# A helical minibinder against a Nocardia ester cyclase

The starting design was an 87-residue minibinder that laid its first two helices against an ester cyclase from Nocardia, or possibly one domain of it. All structures and outcomes here were computed, and none was measured.

Target: MTPRGVLTDRAAIRERYVELFDGLTEDKFEVLSRYYGENFFIDESHWYGRATGMFLGIPGGNRPVDFRVLHVCELRDGRMSKEQVWLDTAAIMQQLAPAQ

Starting binder: MNLEKFAEDQMELGAEILEELVRKGKVNENTIDKYILFMFELLFEGPIEFIARKSSKVTKKAVDELWKEFQKRLKEVFKEVEKELEQ

This is the structural model for those sequences.
């Protein structure tokens, strides 16, 4: 599952970040690897925190959740022109599954 | 890529995001520091590392100053929005 990449739609980027921050509260963020190209980078990390709101359409219930995250970001003319986020959705769904 | 131009653009984005989170009641006096850090990690750390590999002008001092400026600006936004909501 990935956020929408946007070259010129700043409002869509803002909305995606607002949804993310509205659903999560961070405890720890561990950078695992970073890879660099000419006009892009890839950031691999492990995120730890709580799902304090809706996350991936699932009520978080203020439950702890941790997962691996991959960001692929393109940069052009001093701006992030595109961002893709890849999540370990299987791990997230397992941690946020309803009781029963 | 120029750190200053990038930093200003990302600070504007961070301020806009924070304002909306405060208006939704998600961010308050007790949680703001966590969200400022979380935002900085997502909006700045990867891109700063990328810029640093292409420019010797991105120093630890410059990054520390950027972090301090980000915190200051977002706390100012927080206070301003809080006043609006209480009136």
């Amino acid at each position: 599952m990935t956020p929408r990449g946007v070259l010129t739609d700043r409002a869509a980027i803002r909305e995606r970040y607002v949804e993310l921050f509205d659903g999560l509260t961070e405890d720890k963020f561990e950078v695992l690897s970073r890879y660099y190209g000419e006009n892009f980078f890839i950031d691999e990390s492990h995120w730890y925190g709580r799902a304090t709101g809706m996350f991936l359409g699932i009520p978080g219930g203020n439950r702890p959740v941790d997962f691996r995250v991959l960001h692929v970001c393109e940069l052009r003319d001093g701006r992030m022109s595109k961002e893709q986020v890849w999540l370990d959705t299987a791990a997230i769904m397992q941690q946020l599954a309803p009781a029963q | 890529m120029n750190l200053e131009k990038f930093a200003e653009d990302q600070m504007e984005l961070g301020a806009e995001i924070l304002e909306e989170l405060v208006r939704k009641g998600k961010v308050n006096e007790n949680t703001i520091d966590k969200y400022i850090l979380f935002m900085f990690e997502l909006l700045f750390e990867g891109p700063i590392e990328f810029i640093a590999r292409k420019s010797s002008k991105v120093t630890k001092k410059a990054v520390d100053e950027l972090w301090k400026e980000f915190q200051k600006r977002l706390k100012e936004v927080f206070k301003e929005v809080e006043k609006e909501l209480e009136q």

Binder helix 1 ran along the target helix bearing R10, R14, Y17 and F21. Helix 2 crossed target F21 with Y35 and F38, then reached the strands, where binder F50 sat among target Y36, F40, F41 and L75.

## The connecting loop and helix 2

Following K26R and E45P, the complex showed essentially unchanged predicted binding, so the starting design remained the running best. In the binder's loop, arginine kept lysine's hydrogen bond to the backbone of target D22 and traded a bond to T52 for a salt bridge with D22, perhaps an even exchange. Binder position 45 only grazed the target with either side chain.

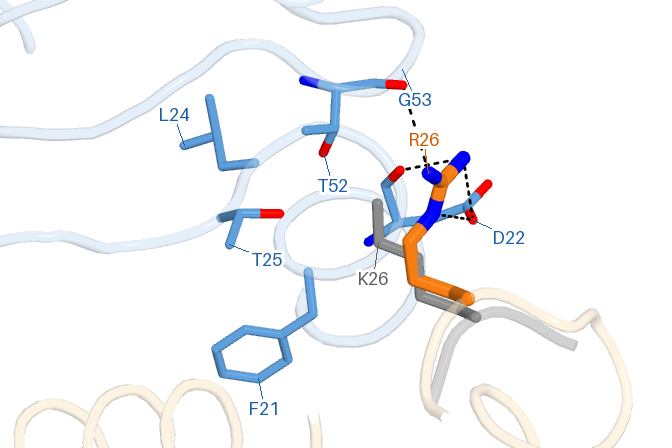
K26R near target D22 and T52, with the old side chain in gray, the new in orange and target residues in blue. In every panel, a dashed line is a polar contact in that particular model; a bond that most other predictions lack is treated as absent in the text.

The predicted outcome of E12D, K24L and F50N was a loss of binding. Binder F50 had lain against target Y36, E38, N39, F40, F41 and L75, and the smaller, polar asparagine kept only Y36, F41 and L75. Binder L24 also gave up lysine's contact with target D22, while position 12 stayed peripheral. Either loss could have contributed.

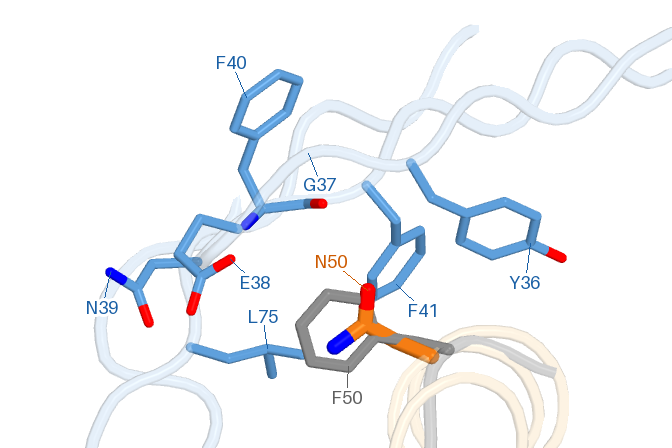
F50N among target Y36, F40, F41 and L75.

The variant with E41N and G46P was predicted to bind more tightly, and it became the running best. Binder E41 had held a negative charge close to target E26. Asparagine replaced that likely repulsion with a hydrogen bond and still touched F29. At binder position 46, proline's ring rested on target F41, which glycine had scarcely reached. Both changes made chemical sense, though their shares of the gain are unknown.

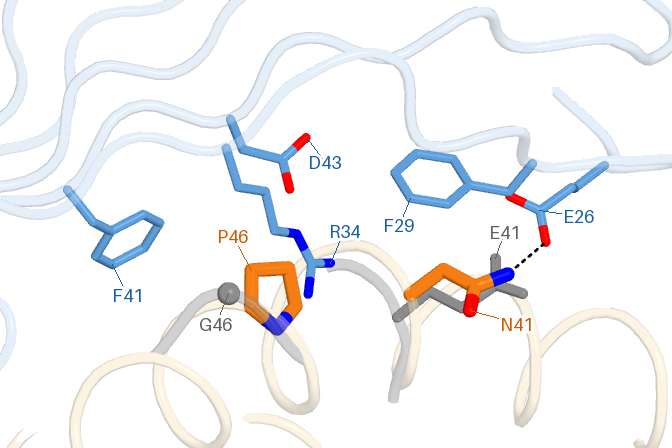
E41N and G46P with target E26, F29 and F41.

Our model estimated that L42V, E49S and R53H boosted binding, and all three were carried forward. Binder V42 kept leucine's contacts with target Y17, F21 and F29 and added a backbone hydrogen bond to Y17, so the shorter side chain may have let the helix settle closer. Binder position 49 remained marginal, and H53 lay on target Y36 as arginine had.

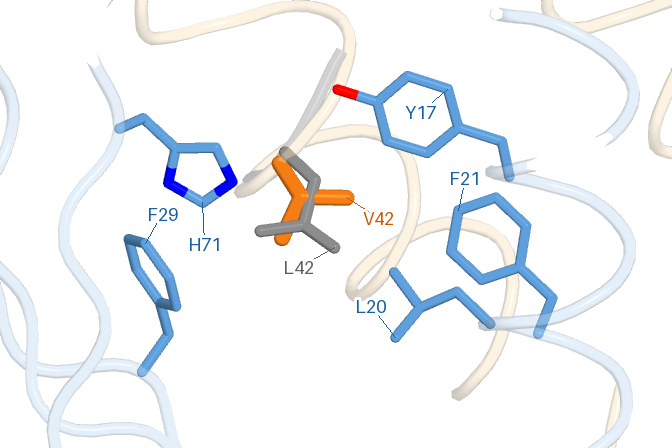
L42V beside target Y17, F21 and F29.

For Y35L and F50L, the predicted direction of binding was downward. Binder Y35 had hydrogen-bonded to target T25 and the backbone of F21 and L24. Leucine, which has no hydroxyl, kept only a nonpolar contact with F21. Binder L50 no longer reached target N39 or F40, suggesting that greasy side chains alone could not stand in for these two aromatics.

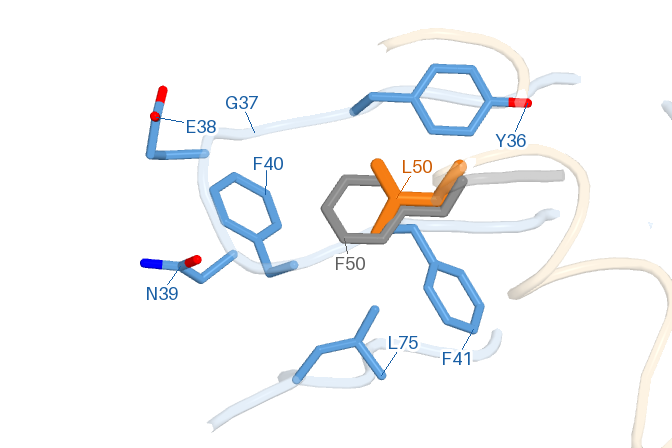
F50L among target Y36, F40, F41 and L75.

## Helix 1 and the aromatic contacts of helix 2

Following E16S and H53I, modelled binding was about the same, and the running best stood. Binder S16 gave up glutamate's salt bridges to target R10 and R14 but hydrogen-bonded to R14, while I53 took over histidine's contact with target Y36. Exposed salt bridges compete with water, which may explain why these seemed dispensable.

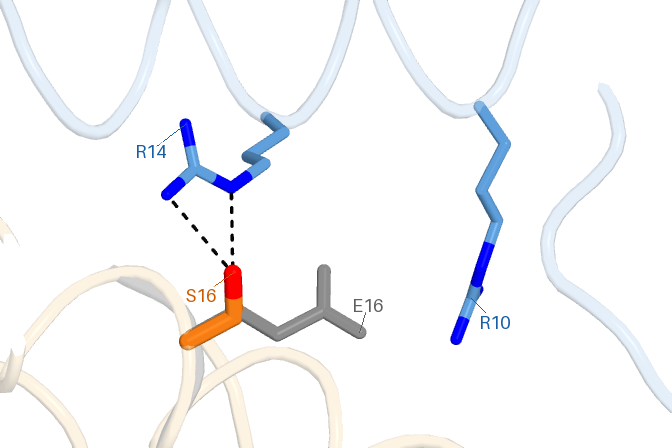
E16S facing target R10 and R14.

The computed outcome of F6L and F50D was weaker binding. Binder L6 lost phenylalanine's contacts with target L75 and R79. Binder D50 touched only target Y36 and F41, and it put a charge into a largely nonpolar site, which is usually costly. Farther away, binder Y35 lost its hydrogen bonds, so the disturbance was not purely local.

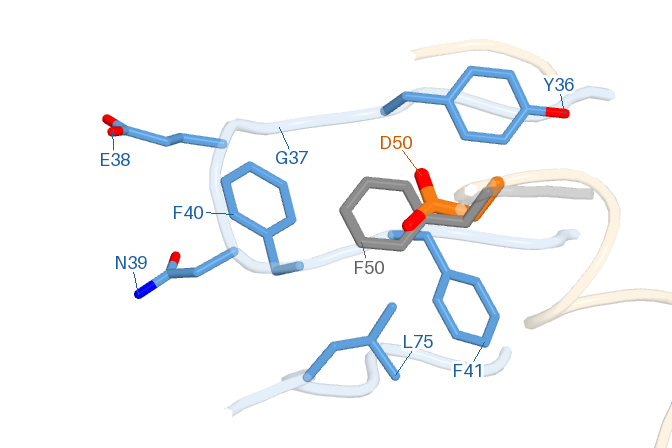
F50D among target Y36, F40, F41 and L75.

The variant with K34F and Y35G was expected to bind less tightly than the running best. Neither new residue held a steady contact with the target. Binder K34's salt bridge to target D27 disappeared, along with Y35's hydrogen bonds and its fit against target F21 and T25. Glycine may also have loosened the helix.

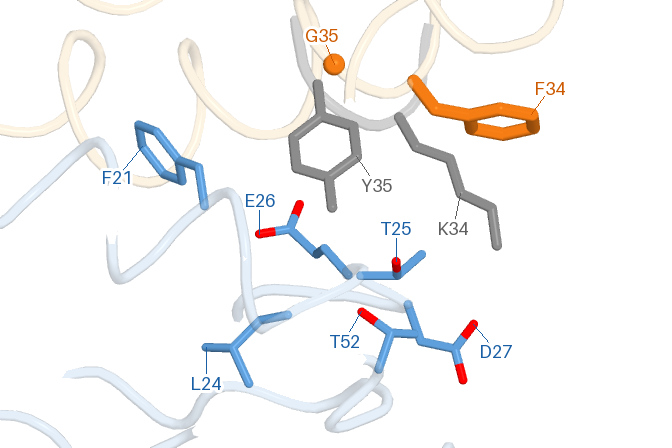
Y35G and K34F near target F21, L24, T25 and D27.

Our model estimated that N41I and F50I greatly diminished binding. Binder I41 still touched target F29 but could not make asparagine's hydrogen bond to E26. Binder I50 reached only target Y36 and F41, probably a poor substitute for a broad, flat ring. Binder Y35 also lost its bonds to the target backbone.

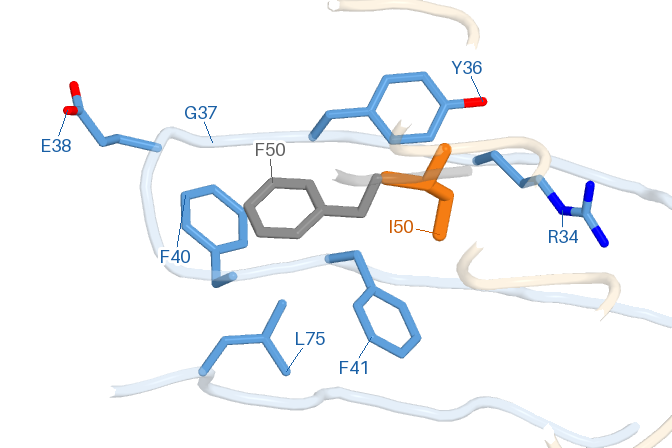
F50I among target Y36, F40, F41 and L75.

With F38W and E45G, predicted binding fell sharply. Binder W38 kept all of phenylalanine's neighbors, including target F21 and W47, and even added a hydrogen bond to E26, so its own contacts did not explain the drop. Binder E45 had formed a salt bridge with target R34 in the running best, and glycine removed it. That loss, a more flexible helix or crowding by tryptophan could each have mattered.

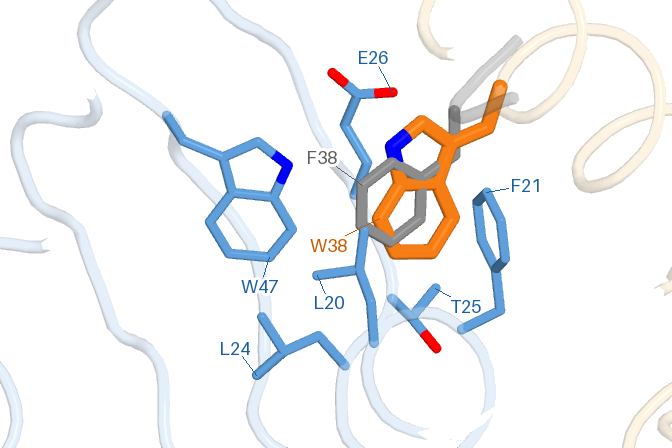
F38W surrounded by target L20, F21, L24, T25, E26 and W47.

## The binder's N-terminus and the target's strands

Following M1Y, D9Q and E45A, the complex showed severely impaired binding in the model. Binder Y1 touched target L75 and G78 as methionine had, and position 9 was marginal before and after. The clearest local loss was again the salt bridge from binder E45 to target R34, although the earlier E45P design, made before that bridge appeared, had been neutral. Binder V42 also lost its hold on target Y17 and F21.

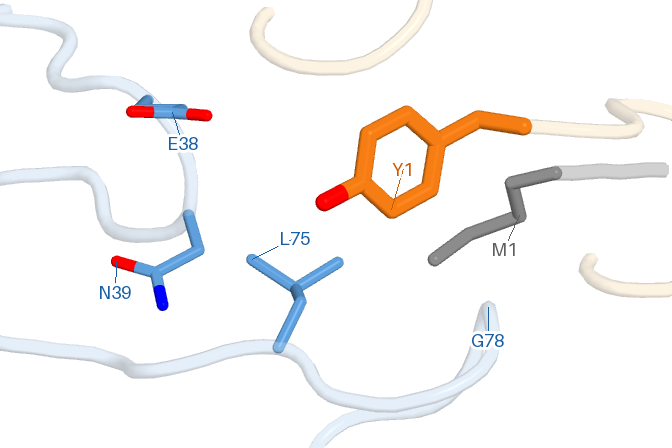
M1Y near target L75 and G78.

The predicted outcome of F6W and F50H was a large loss of binding. Binder W6 found no steady contact where phenylalanine had lain on target L75 and R79. Binder H50 kept target Y36, F41 and L75 and hydrogen-bonded to the backbone of F40, but its smaller, more polar ring no longer nestled against N39 and F40. The new bond apparently could not offset the losses.

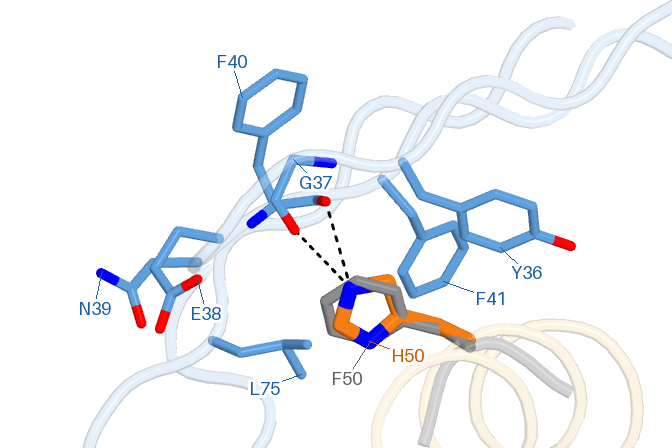
F50H among target Y36, N39, F40, F41 and L75.

The variant with F6V and E20I was predicted to bind more tightly, and it became the running best. Binder V6 sat against target L75 and G78 instead of L75 and R79, and neighboring K5 gained a hydrogen bond to the backbone of target D77. A compact side chain may have let this end of the helix approach the target loop. Binder I20 gave up a salt bridge to target R14 but offered V18 a nonpolar partner, so either replacement could have helped.

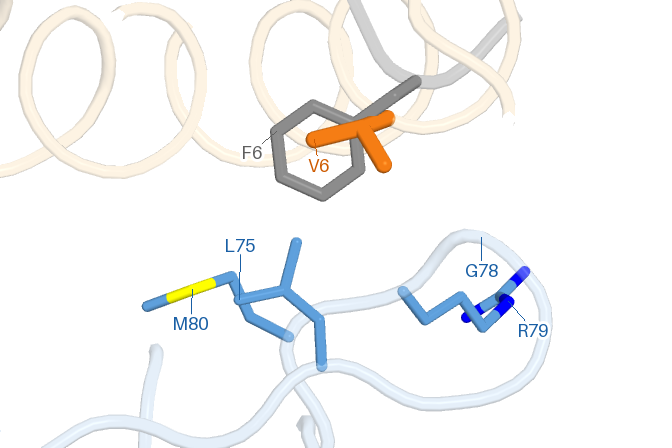
F6V beside target L75, G78 and R79.

Our model estimated that L21M and F50I cut binding steeply. Binder M21 kept leucine's contacts with target F21 and D22 and added V18. Binder I50 once more reached only target Y36 and F41, letting go of N39, F40 and L75. Two large drops with different partner replacements made F50I the likelier cause.

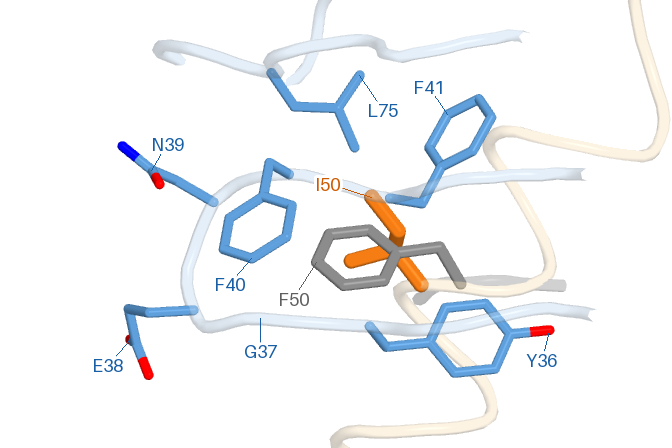
F50I among target Y36, F40, F41 and L75.

## Along the target's helix and the neighboring strands

For D9N and L74M, predicted binding stayed about level, and neither was kept. Binder D9, which by now formed salt bridges with target R10 and R79, gave way to an asparagine bonded to the backbone of G78. As at position 16, the charge seemed optional. Binder position 74, on helix 3, had no lasting target contact either way.

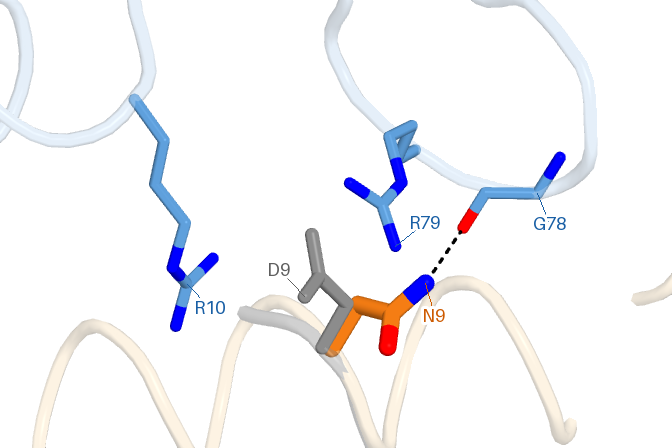
D9N near target R10, G78 and R79.

Following E12D and P47I, computed binding was essentially unchanged, leaving the running best in place. Binder position 12 still only brushed target R10. Binder I47 covered target F41 and M80 just as proline had, suggesting that nonpolar contact mattered more here than the ring itself.

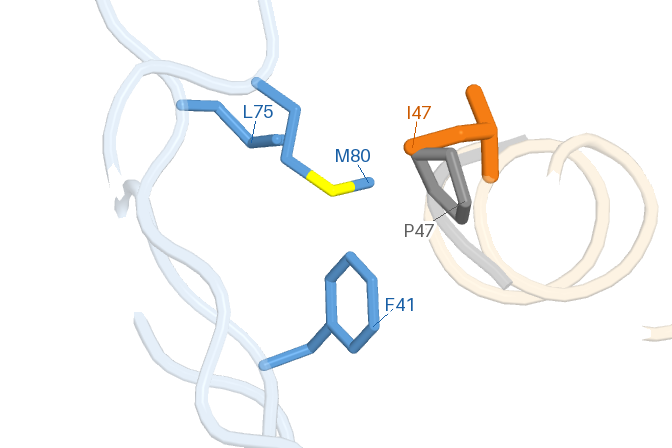
P47I against target F41 and M80.

The predicted outcome of L13Y and M39V was much weaker binding. Binder Y13 kept leucine's contacts with target R10 and R14, added I13 and hydrogen-bonded to the target backbone. Binder V39 still touched target F21, so these contacts did not explain the result. Binder F38 lost target L20 and V42 lost F29, hinting that the changes in side-chain size had shifted the helices.

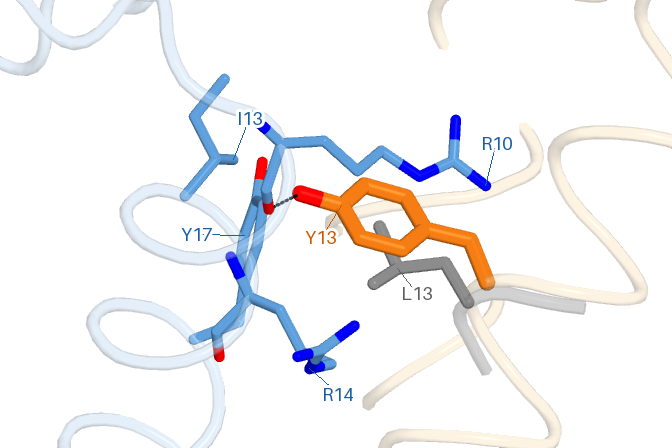
L13Y beside target R10, I13 and R14.

## What this target wants from a binder

The best design overall carried F6V, E20I, E41N, L42V, G46P, E49S and R53H. It was predicted to bind far better than the start, with a confidently modelled interface.

Final binder: MNLEKVAEDQMELGAEILEILVRKGKVNENTIDKYILFMFNVLFEPPISFIAHKSSKVTKKAVDELWKEFQKRLKEVFKEVEKELEQ

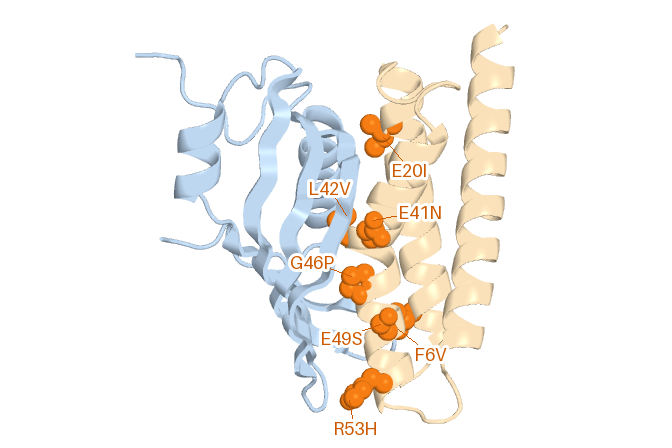
The final complex, with the target in pale blue, the binder in pale orange and side chains that differ from the start as orange spheres.

The predictions favor a nonpolar core around target Y17 and F21, supplied by binder I17, L21, F38, M39, V42 and L43, with Y35 adding a hydroxyl for hydrogen bonds. On the strands, they favor phenylalanine at binder position 50, since every design that replaced it fared worse, though each carried other replacements too. Nearby, target F41 was well served by proline at binder position 46 and by proline or isoleucine at 47.

Around that core, the predictions favor a neutral hydrogen-bonding residue at binder position 41 facing target E26, a compact nonpolar residue at 6 and a nonpolar one at 20. Binder K34 and E45 seem worth keeping opposite target D27 and R34, while positions 9, 12, 16, 26 and 53 appeared more forgiving.

They argue against an acid beside target E26, against stripping the aromatic rings from binder positions 35 and 50, and more tentatively against extra bulk at 6, 13 and 38. An added hydrogen bond was no guarantee, as several designs gained one and still lost predicted binding.